# A minibinder for a ChrR-like cupin domain-containing protein

The target was a ChrR-like cupin domain-containing protein from Alphaproteobacteria.

Target sequence: MNKVAKDFKPTGLAGLHLPKDVVIKIPEADSPQWVQRPAGHWYLPLMFDVAGGVTVNVLRYPTPGVVGRHVHDGPVYSYTIEGSWYYPEHSWTAEAGSFVWEPTGDIHTLTVKESMMALYVMHGGLISVDENDKPIAYDNCLSLLGYCDQWYRDHGMGEDYINQFIR

Starting binder: MTESERFQKAALRRRLLRAIGDVQRKIGYFKARYPAYFGDDDSDDEAGDAGLTPEQKDPKRFVRTALRHLRYEEAVKRAMLAAVEAL

Predicted starting complex, target first:
Amino acid sequence: MNKVAKDFKPTGLAGLHLPKDVVIKIPEADSPQWVQRPAGHWYLPLMFDVAGGVTVNVLRYPTPGVVGRHVHDGPVYSYTIEGSWYYPEHSWTAEAGSFVWEPTGDIHTLTVKESMMALYVMHGGLISVDENDKPIAYDNCLSLLGYCDQWYRDHGMGEDYINQFIR
Amino acid sequence: MTESERFQKAALRRRLLRAIGDVQRKIGYFKARYPAYFGDDDSDDEAGDAGLTPEQKDPKRFVRTALRHLRYEEAVKRAMLAAVEAL
Repeated sequence: MNKVAKDFKPTGLAGLHLPKDVVIKIPEADSPQWVQRPAGHWYLPLMFDVAGGVTVNVLRYPTPGVVGRHVHDGPVYSYTIEGSWYYPEHSWTAEAGSFVWEPTGDIHTLTVKESMMALYVMHGGLISVDENDKPIAYDNCLSLLGYCDQWYRDHGMGEDYINQFIR
Repeated sequence: MTESERFQKAALRRRLLRAIGDVQRKIGYFKARYPAYFGDDDSDDEAGDAGLTPEQKDPKRFVRTALRHLRYEEAVKRAMLAAVEAL
């Protein structure tokens, strides 16, 4: 899943055109547009800004959950649509209506006590760390794009479905 | 090509060049921070990375993985830049 094969072909580069706007309404929870992440929560791509290295997505936790401890090598912006989430490493909680900006380099653990849905804009990559803060994995716009592409292919959406999100 | 399209082409080219520079700076950071893991990519051990638990990985494996992602990111952006230049 986090494999970046040496032969991985850039998705969406064939026939590259000048970029156009993206307009996506967040679909109903049972839509096949939602991608399930290995930890069990739901991920909705809105835009893979490959040119800029920026990933724009919605995360949805209908039940409690955790994103393992990690750090970003660029800033993250978020807006909470429903529910709430927090970082045990900090004293704040983001509730519906909350804007959060996260500086580069903060190590944190996204924690959902009940449920949440939030928009995230991630610049650069995400470094997963173990309990001793040793880095164990790196994800970025392209690796998340690749994961979603494989998910959509595996779930009958076809090989071109991912292209609508690529910029 | 319309004037708007020329503007968009120029803007996209500038974004790609800036982003390539950002990736190159990140690669430089890893080279400077972890020089023992660099000489060339011949030390890249492709075997055994899949399925490893966090406890089985080491700093060299992480650095190689991060560099692989960053170099792929640079290559994709350079391919996009070439495509933009052909517009």

All structures and binding outcomes here came from computation, not experiment.

## Nonpolar contacts on the two helices

Taken alone, the binder substitution Val76→Leu was predicted to give far weaker binding than the starting design, which remained the baseline. Val76, on helix 2, rested against target Leu142, whereas the mutant could not be placed reliably on the target. Leucine is also nonpolar but reaches farther, so the site probably lacked room for it.

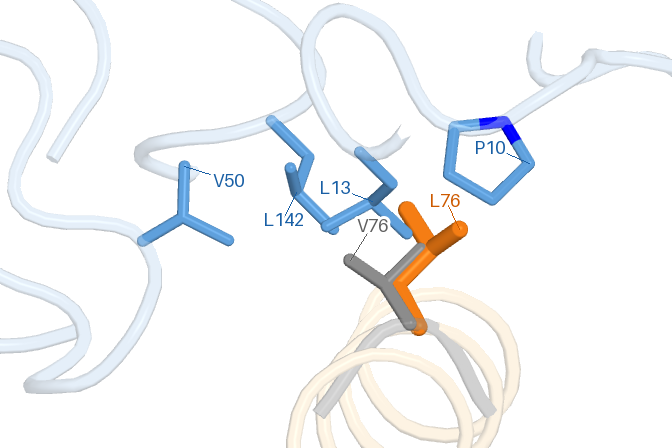
Val76→Leu laid onto the baseline pose, with the old side chain gray, the new one orange, and target Pro10, Leu13, Val50 and Leu142 blue. Here and below, any dashes link polar atoms that lie close in one sampled model; only those that persist from model to model count as bonds in the text.

The Leu12→Asn mutant, on helix 1, showed a large loss of predicted affinity. Leu12 had only grazed target Pro19 and Ala51, yet no convincing complex emerged with asparagine. Those light contacts explained little, although a polar amide may have been costly beside a nonpolar surface.

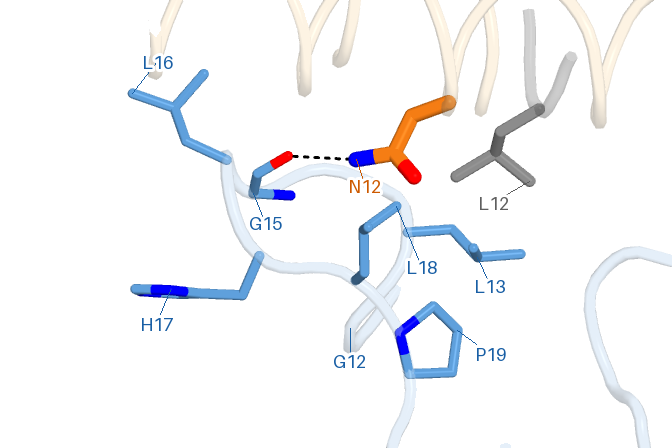
Leu12→Asn near target Leu13, Leu16, His17, Leu18 and Pro19.

Met80→Tyr in helix 2 was expected to raise affinity, and this mutant became the baseline. Methionine had touched target Leu13, Val50 and Ala51. Tyrosine kept the latter two and reached target Phe8, Pro10 and Arg167, while binder Leu12 settled against target Pro19. A broad, rigid ring probably filled this mostly nonpolar patch better than a flexible chain.

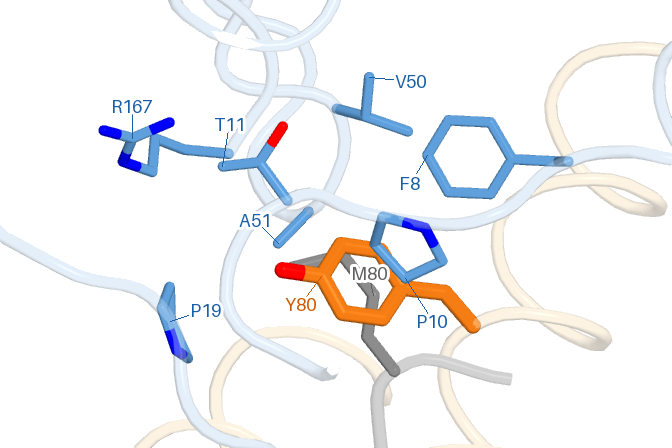
Met80→Tyr among target Phe8, Pro10, Val50, Ala51 and Arg167.

## Along helix 1

As a result of Gln8→Leu, predicted affinity fell sharply. Binder Gln8 had lain against target Leu18, and the mutant had no dependable binding mode. Pairing two leucines looks sensible, but a nonpolar neighbour does not always call for a nonpolar partner.

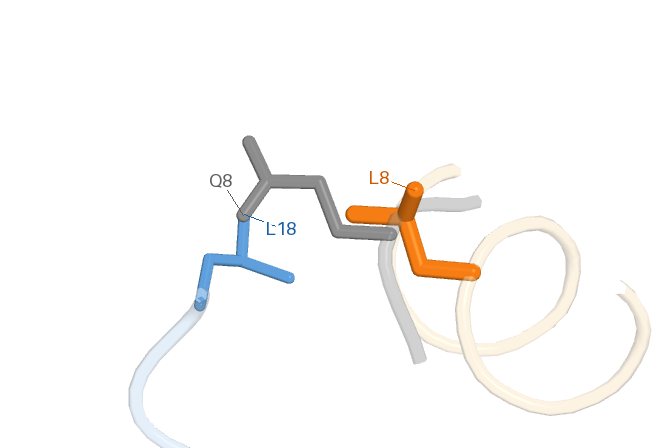
Gln8→Leu beside target Leu18.

It seemed that Gln8→Val also left modelled affinity far lower. Glutamine's contact with target Leu18 again gave way to an uncertain complex. Since two differently shaped nonpolar residues fared alike, glutamine's polar tip or its reach may have mattered.

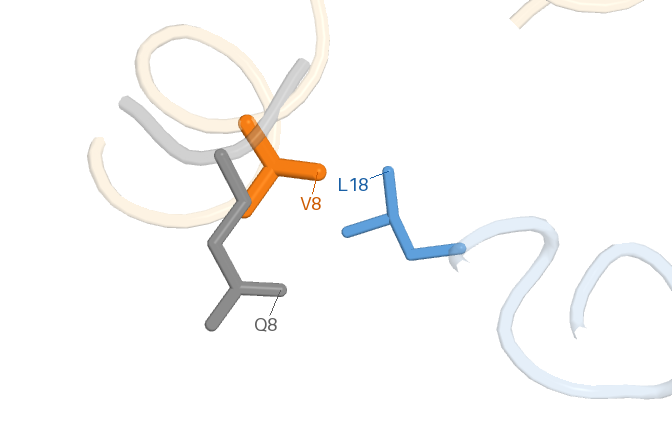
Gln8→Val laid onto the baseline pose beside target Leu18.

On its own, Ala19→Ser was predicted to tighten binding, and it joined Tyr80 in the baseline. Both alanine and serine sat against target Gly52, where the lack of a side chain lets a small residue approach closely. Elsewhere, binder Lys77 lost its hydrogen bond to the backbone of target Val50. The contacts did not explain the gain.

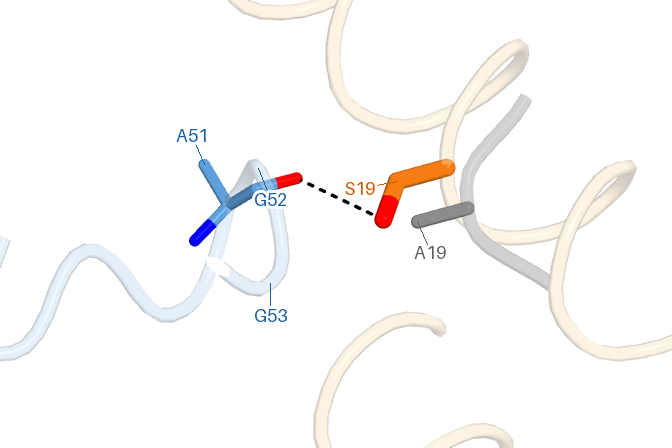
Ala19→Ser beside target Ala51, Gly52 and Gly53.

## The early turns of helix 2 and the interface rim

The double mutant Asp58→Gln with Pro59→Leu gave a gain in predicted affinity, and both substitutions were carried forward. Asp58 had formed a salt bridge with target Lys134. Glutamine instead hydrogen-bonded to target Asp130 and the backbone of target Pro135, and leaned on target Ile136. Pro59 had made no lasting contact, and leucine just brushed target Pro135. Either the new bonds or relief from proline's backbone constraint could have helped; this mutant could not separate them.

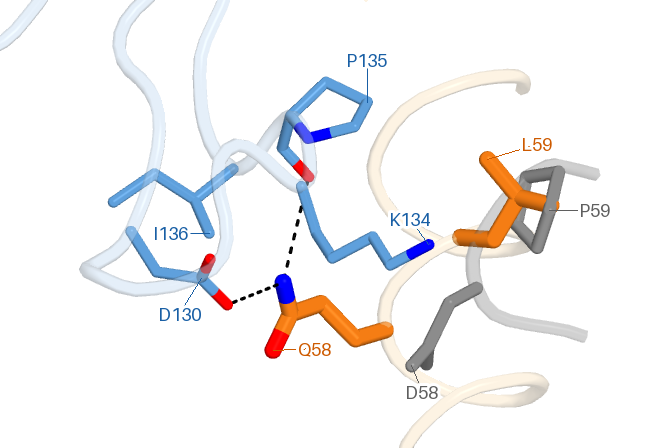
Asp58→Gln and Pro59→Leu near target Asp130, Lys134, Pro135 and Ile136.

Phe30→Tyr in helix 1 was expected to lower affinity greatly. Neither ring held a steady contact with the target, but the binder shifted position and its Tyr72 lost touch with target Val4. The added hydroxyl may have disturbed the binder's own packing, affecting the interface indirectly.

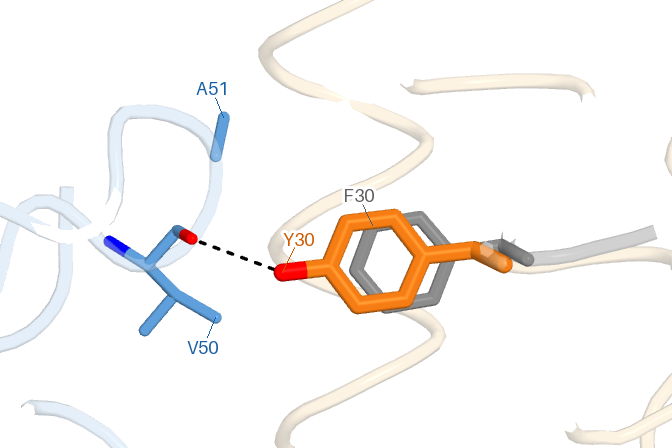
Phe30→Tyr, with the baseline binder laid onto the mutant's pose and target Val50 and Ala51 drawn.

After His69→Val in helix 2, computed affinity roughly held, and the baseline kept histidine. Either side chain lay against target Tyr138, suggesting that this contact did not require histidine's ring. Binder Tyr72 again parted from target Val4, so that loss alone was unlikely to explain the previous mutant's result.

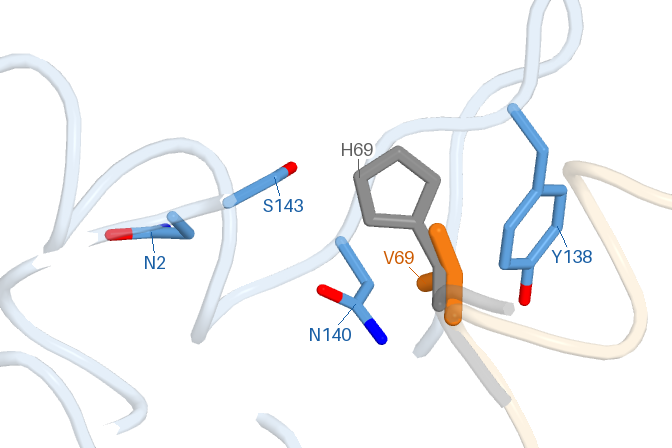
His69→Val near target Asn2, Tyr138, Asn140 and Ser143.

Together, Lys9→Met and Phe62→Tyr appeared to leave predicted affinity much lower. Lys9, on helix 1, had only skimmed target Leu18, whereas Phe62, on helix 2, had nestled among target Ile127, Pro135, Ile136 and Ala137. The mutant yielded no trustworthy complex. Burying a hydroxyl in that nonpolar patch was a plausible cause, but neither substitution was tested alone.

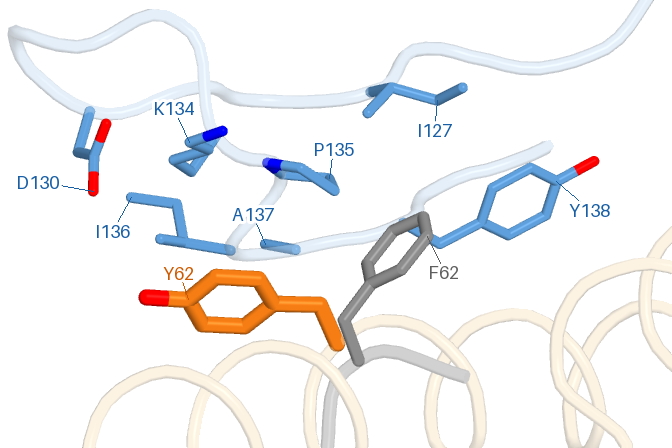
Phe62→Tyr laid onto the baseline pose among target Ile127, Pro135, Ile136 and Ala137.

By itself, Leu59→Ile was predicted to give about the same binding as the baseline, and it was not kept. Isoleucine met target Pro135 more fully than leucine had, and binder Glu55 reached target Lys134, but binder Gln58 drew away from target Ile136. These small changes may have cancelled out.

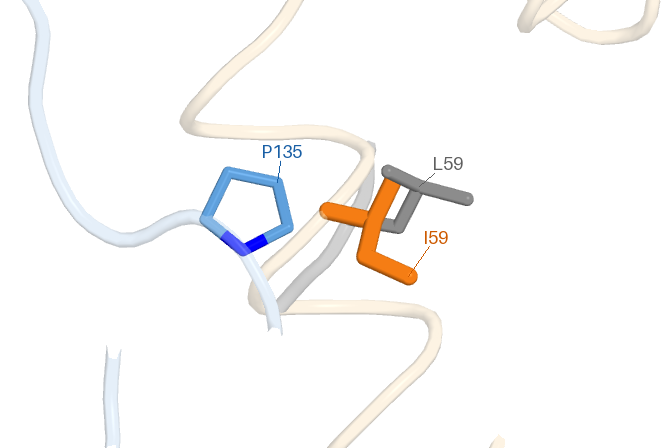
Leu59→Ile beside target Pro135.

## Facing target Val50, Ala51 and the stretch from Pro135 to Tyr138

The Tyr80→Arg mutant brought a steep loss of predicted affinity. In the baseline, tyrosine touched target Phe8, Pro10, Leu13, Val50, Ala51 and Arg167; with arginine, the binder found no well-defined position. A positive charge probably suited neither the nonpolar patch nor the like charge of target Arg167.

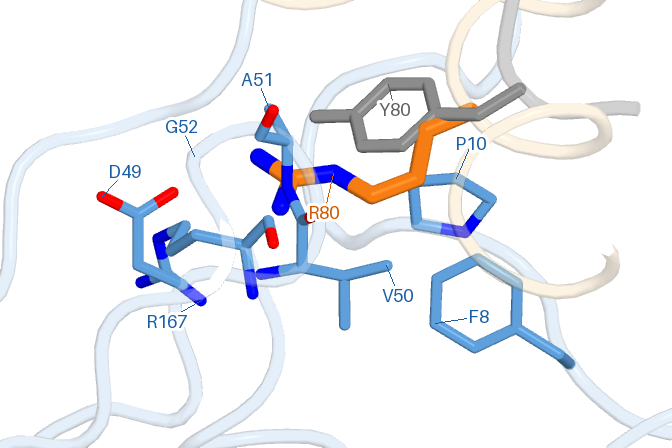
Tyr80→Arg laid onto the baseline pose among target Phe8, Pro10, Val50, Ala51 and Arg167.

Lys77→Met in helix 2 was expected to leave affinity essentially intact, and lysine stayed. Its hydrogen bond to the backbone of target Val50, present again in the baseline, gave way to glancing contacts from target Val50 through Gly53. Binder Ser19 gained a hydrogen bond to the backbone of target Ala51, which may have compensated.

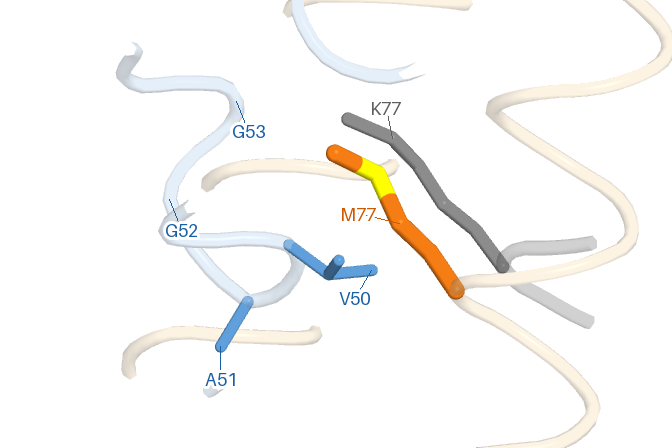
Lys77→Met beside target Val50, Ala51, Gly52 and Gly53.

As a result of Ala66→Arg, modelled affinity dropped a long way. This helix 2 alanine had sat against target Tyr138, and the mutant gave no credible bound arrangement. A space that fitted a methyl group probably could not take a long, charged side chain.

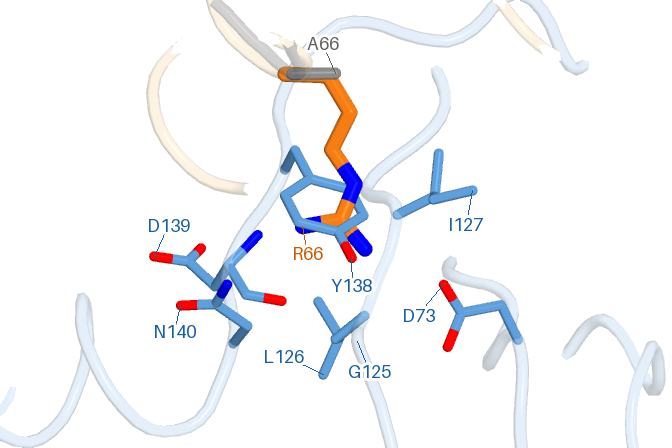
Ala66→Arg laid onto the baseline pose near target Asp73, Ile127, Tyr138 and Asn140.

It seemed that the reversion Gln58→Asp left predicted affinity about where it was, and the baseline kept glutamine. The hydrogen bonds to target Asp130 and Pro135 and the contact with target Ile136 disappeared, and aspartate found no steady partner. Those interactions therefore looked dispensable, pointing to Pro59→Leu as the likelier source of the earlier paired gain.

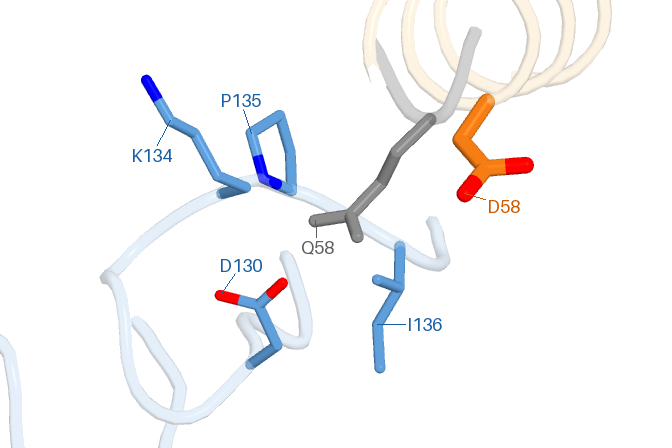
Gln58→Asp near target Asp130, Lys134, Pro135 and Ile136.

Taken together, Leu16→Trp and Leu59→Phe were predicted to bind far less tightly than the baseline. Binder Leu16, on helix 1, had touched target Ala51, and tryptophan added target Val50. Phenylalanine pressed more fully on target Pro135 than leucine had. Binder Arg15 and Ser19 also gained contact with target Ala51, including a hydrogen bond from the serine to its backbone. However, binder Ser19 left target Gly52, binder Tyr80 left target Ala51, and binder Gln58 lost its bond to target Pro135. The larger rings may have distorted a good fit, though the blame could not be assigned to either.

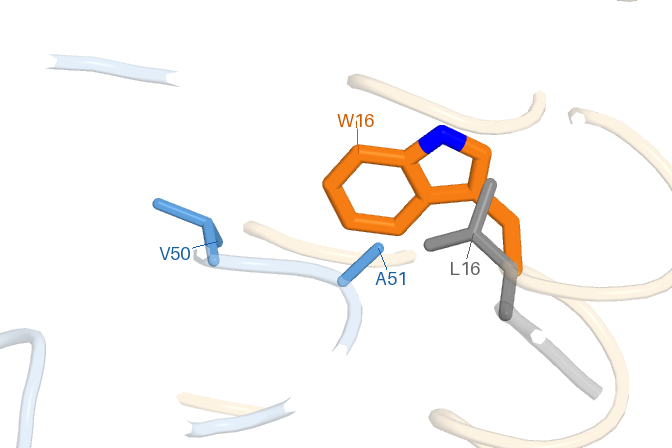
Leu16→Trp beside target Val50 and Ala51.

## The whole interface

The best design carried Ala19→Ser, Asp58→Gln, Pro59→Leu and Met80→Tyr. Its complex was modelled with confidence, and its predicted binding ranked far above that of the start.

Its sequence: MTESERFQKAALRRRLLRSIGDVQRKIGYFKARYPAYFGDDDSDDEAGDAGLTPEQKQLKRFVRTALRHLRYEEAVKRAYLAAVEAL

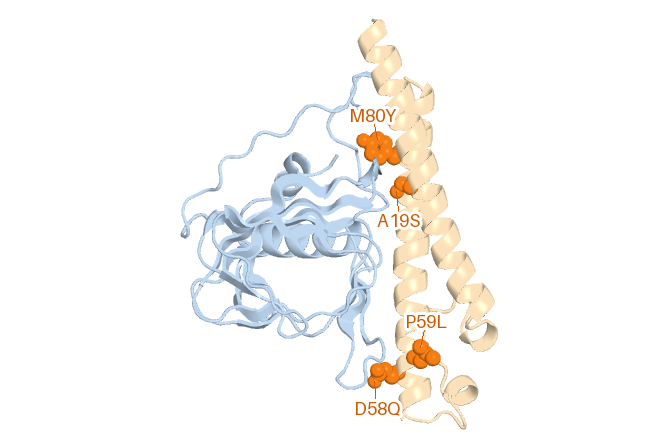
The whole final complex, with the target pale blue, the binder pale orange, and side chains that differ from the start as orange spheres.

On helix 2, the predictions favored tyrosine at binder position 80, spanning the patch around target Phe8 and Val50, with compact valine at 76 and small alanine at 66. Phenylalanine at 62 covered another nonpolar patch, though it was changed only as part of a pair. Leucine or isoleucine suited 59, while 58, 69 and 77 each tolerated the alternative tried.

On helix 1, they favored glutamine at 8, leucine at 12, serine at 19 and phenylalanine at 30. Salt bridges from binder Arg15 to target Asp49 and from binder Lys26 to target Asp73 persisted but went untested, as did helix 2's hydrogen bond from Glu73 to target Asn140.

The predictions argued against arginine at 66 or 80, a longer side chain at 76, nonpolar replacements at 8, and large rings at 16 and 59 together. They tended to reward a close fit of size and chemistry, and extra contacts did not reliably mean tighter predicted binding.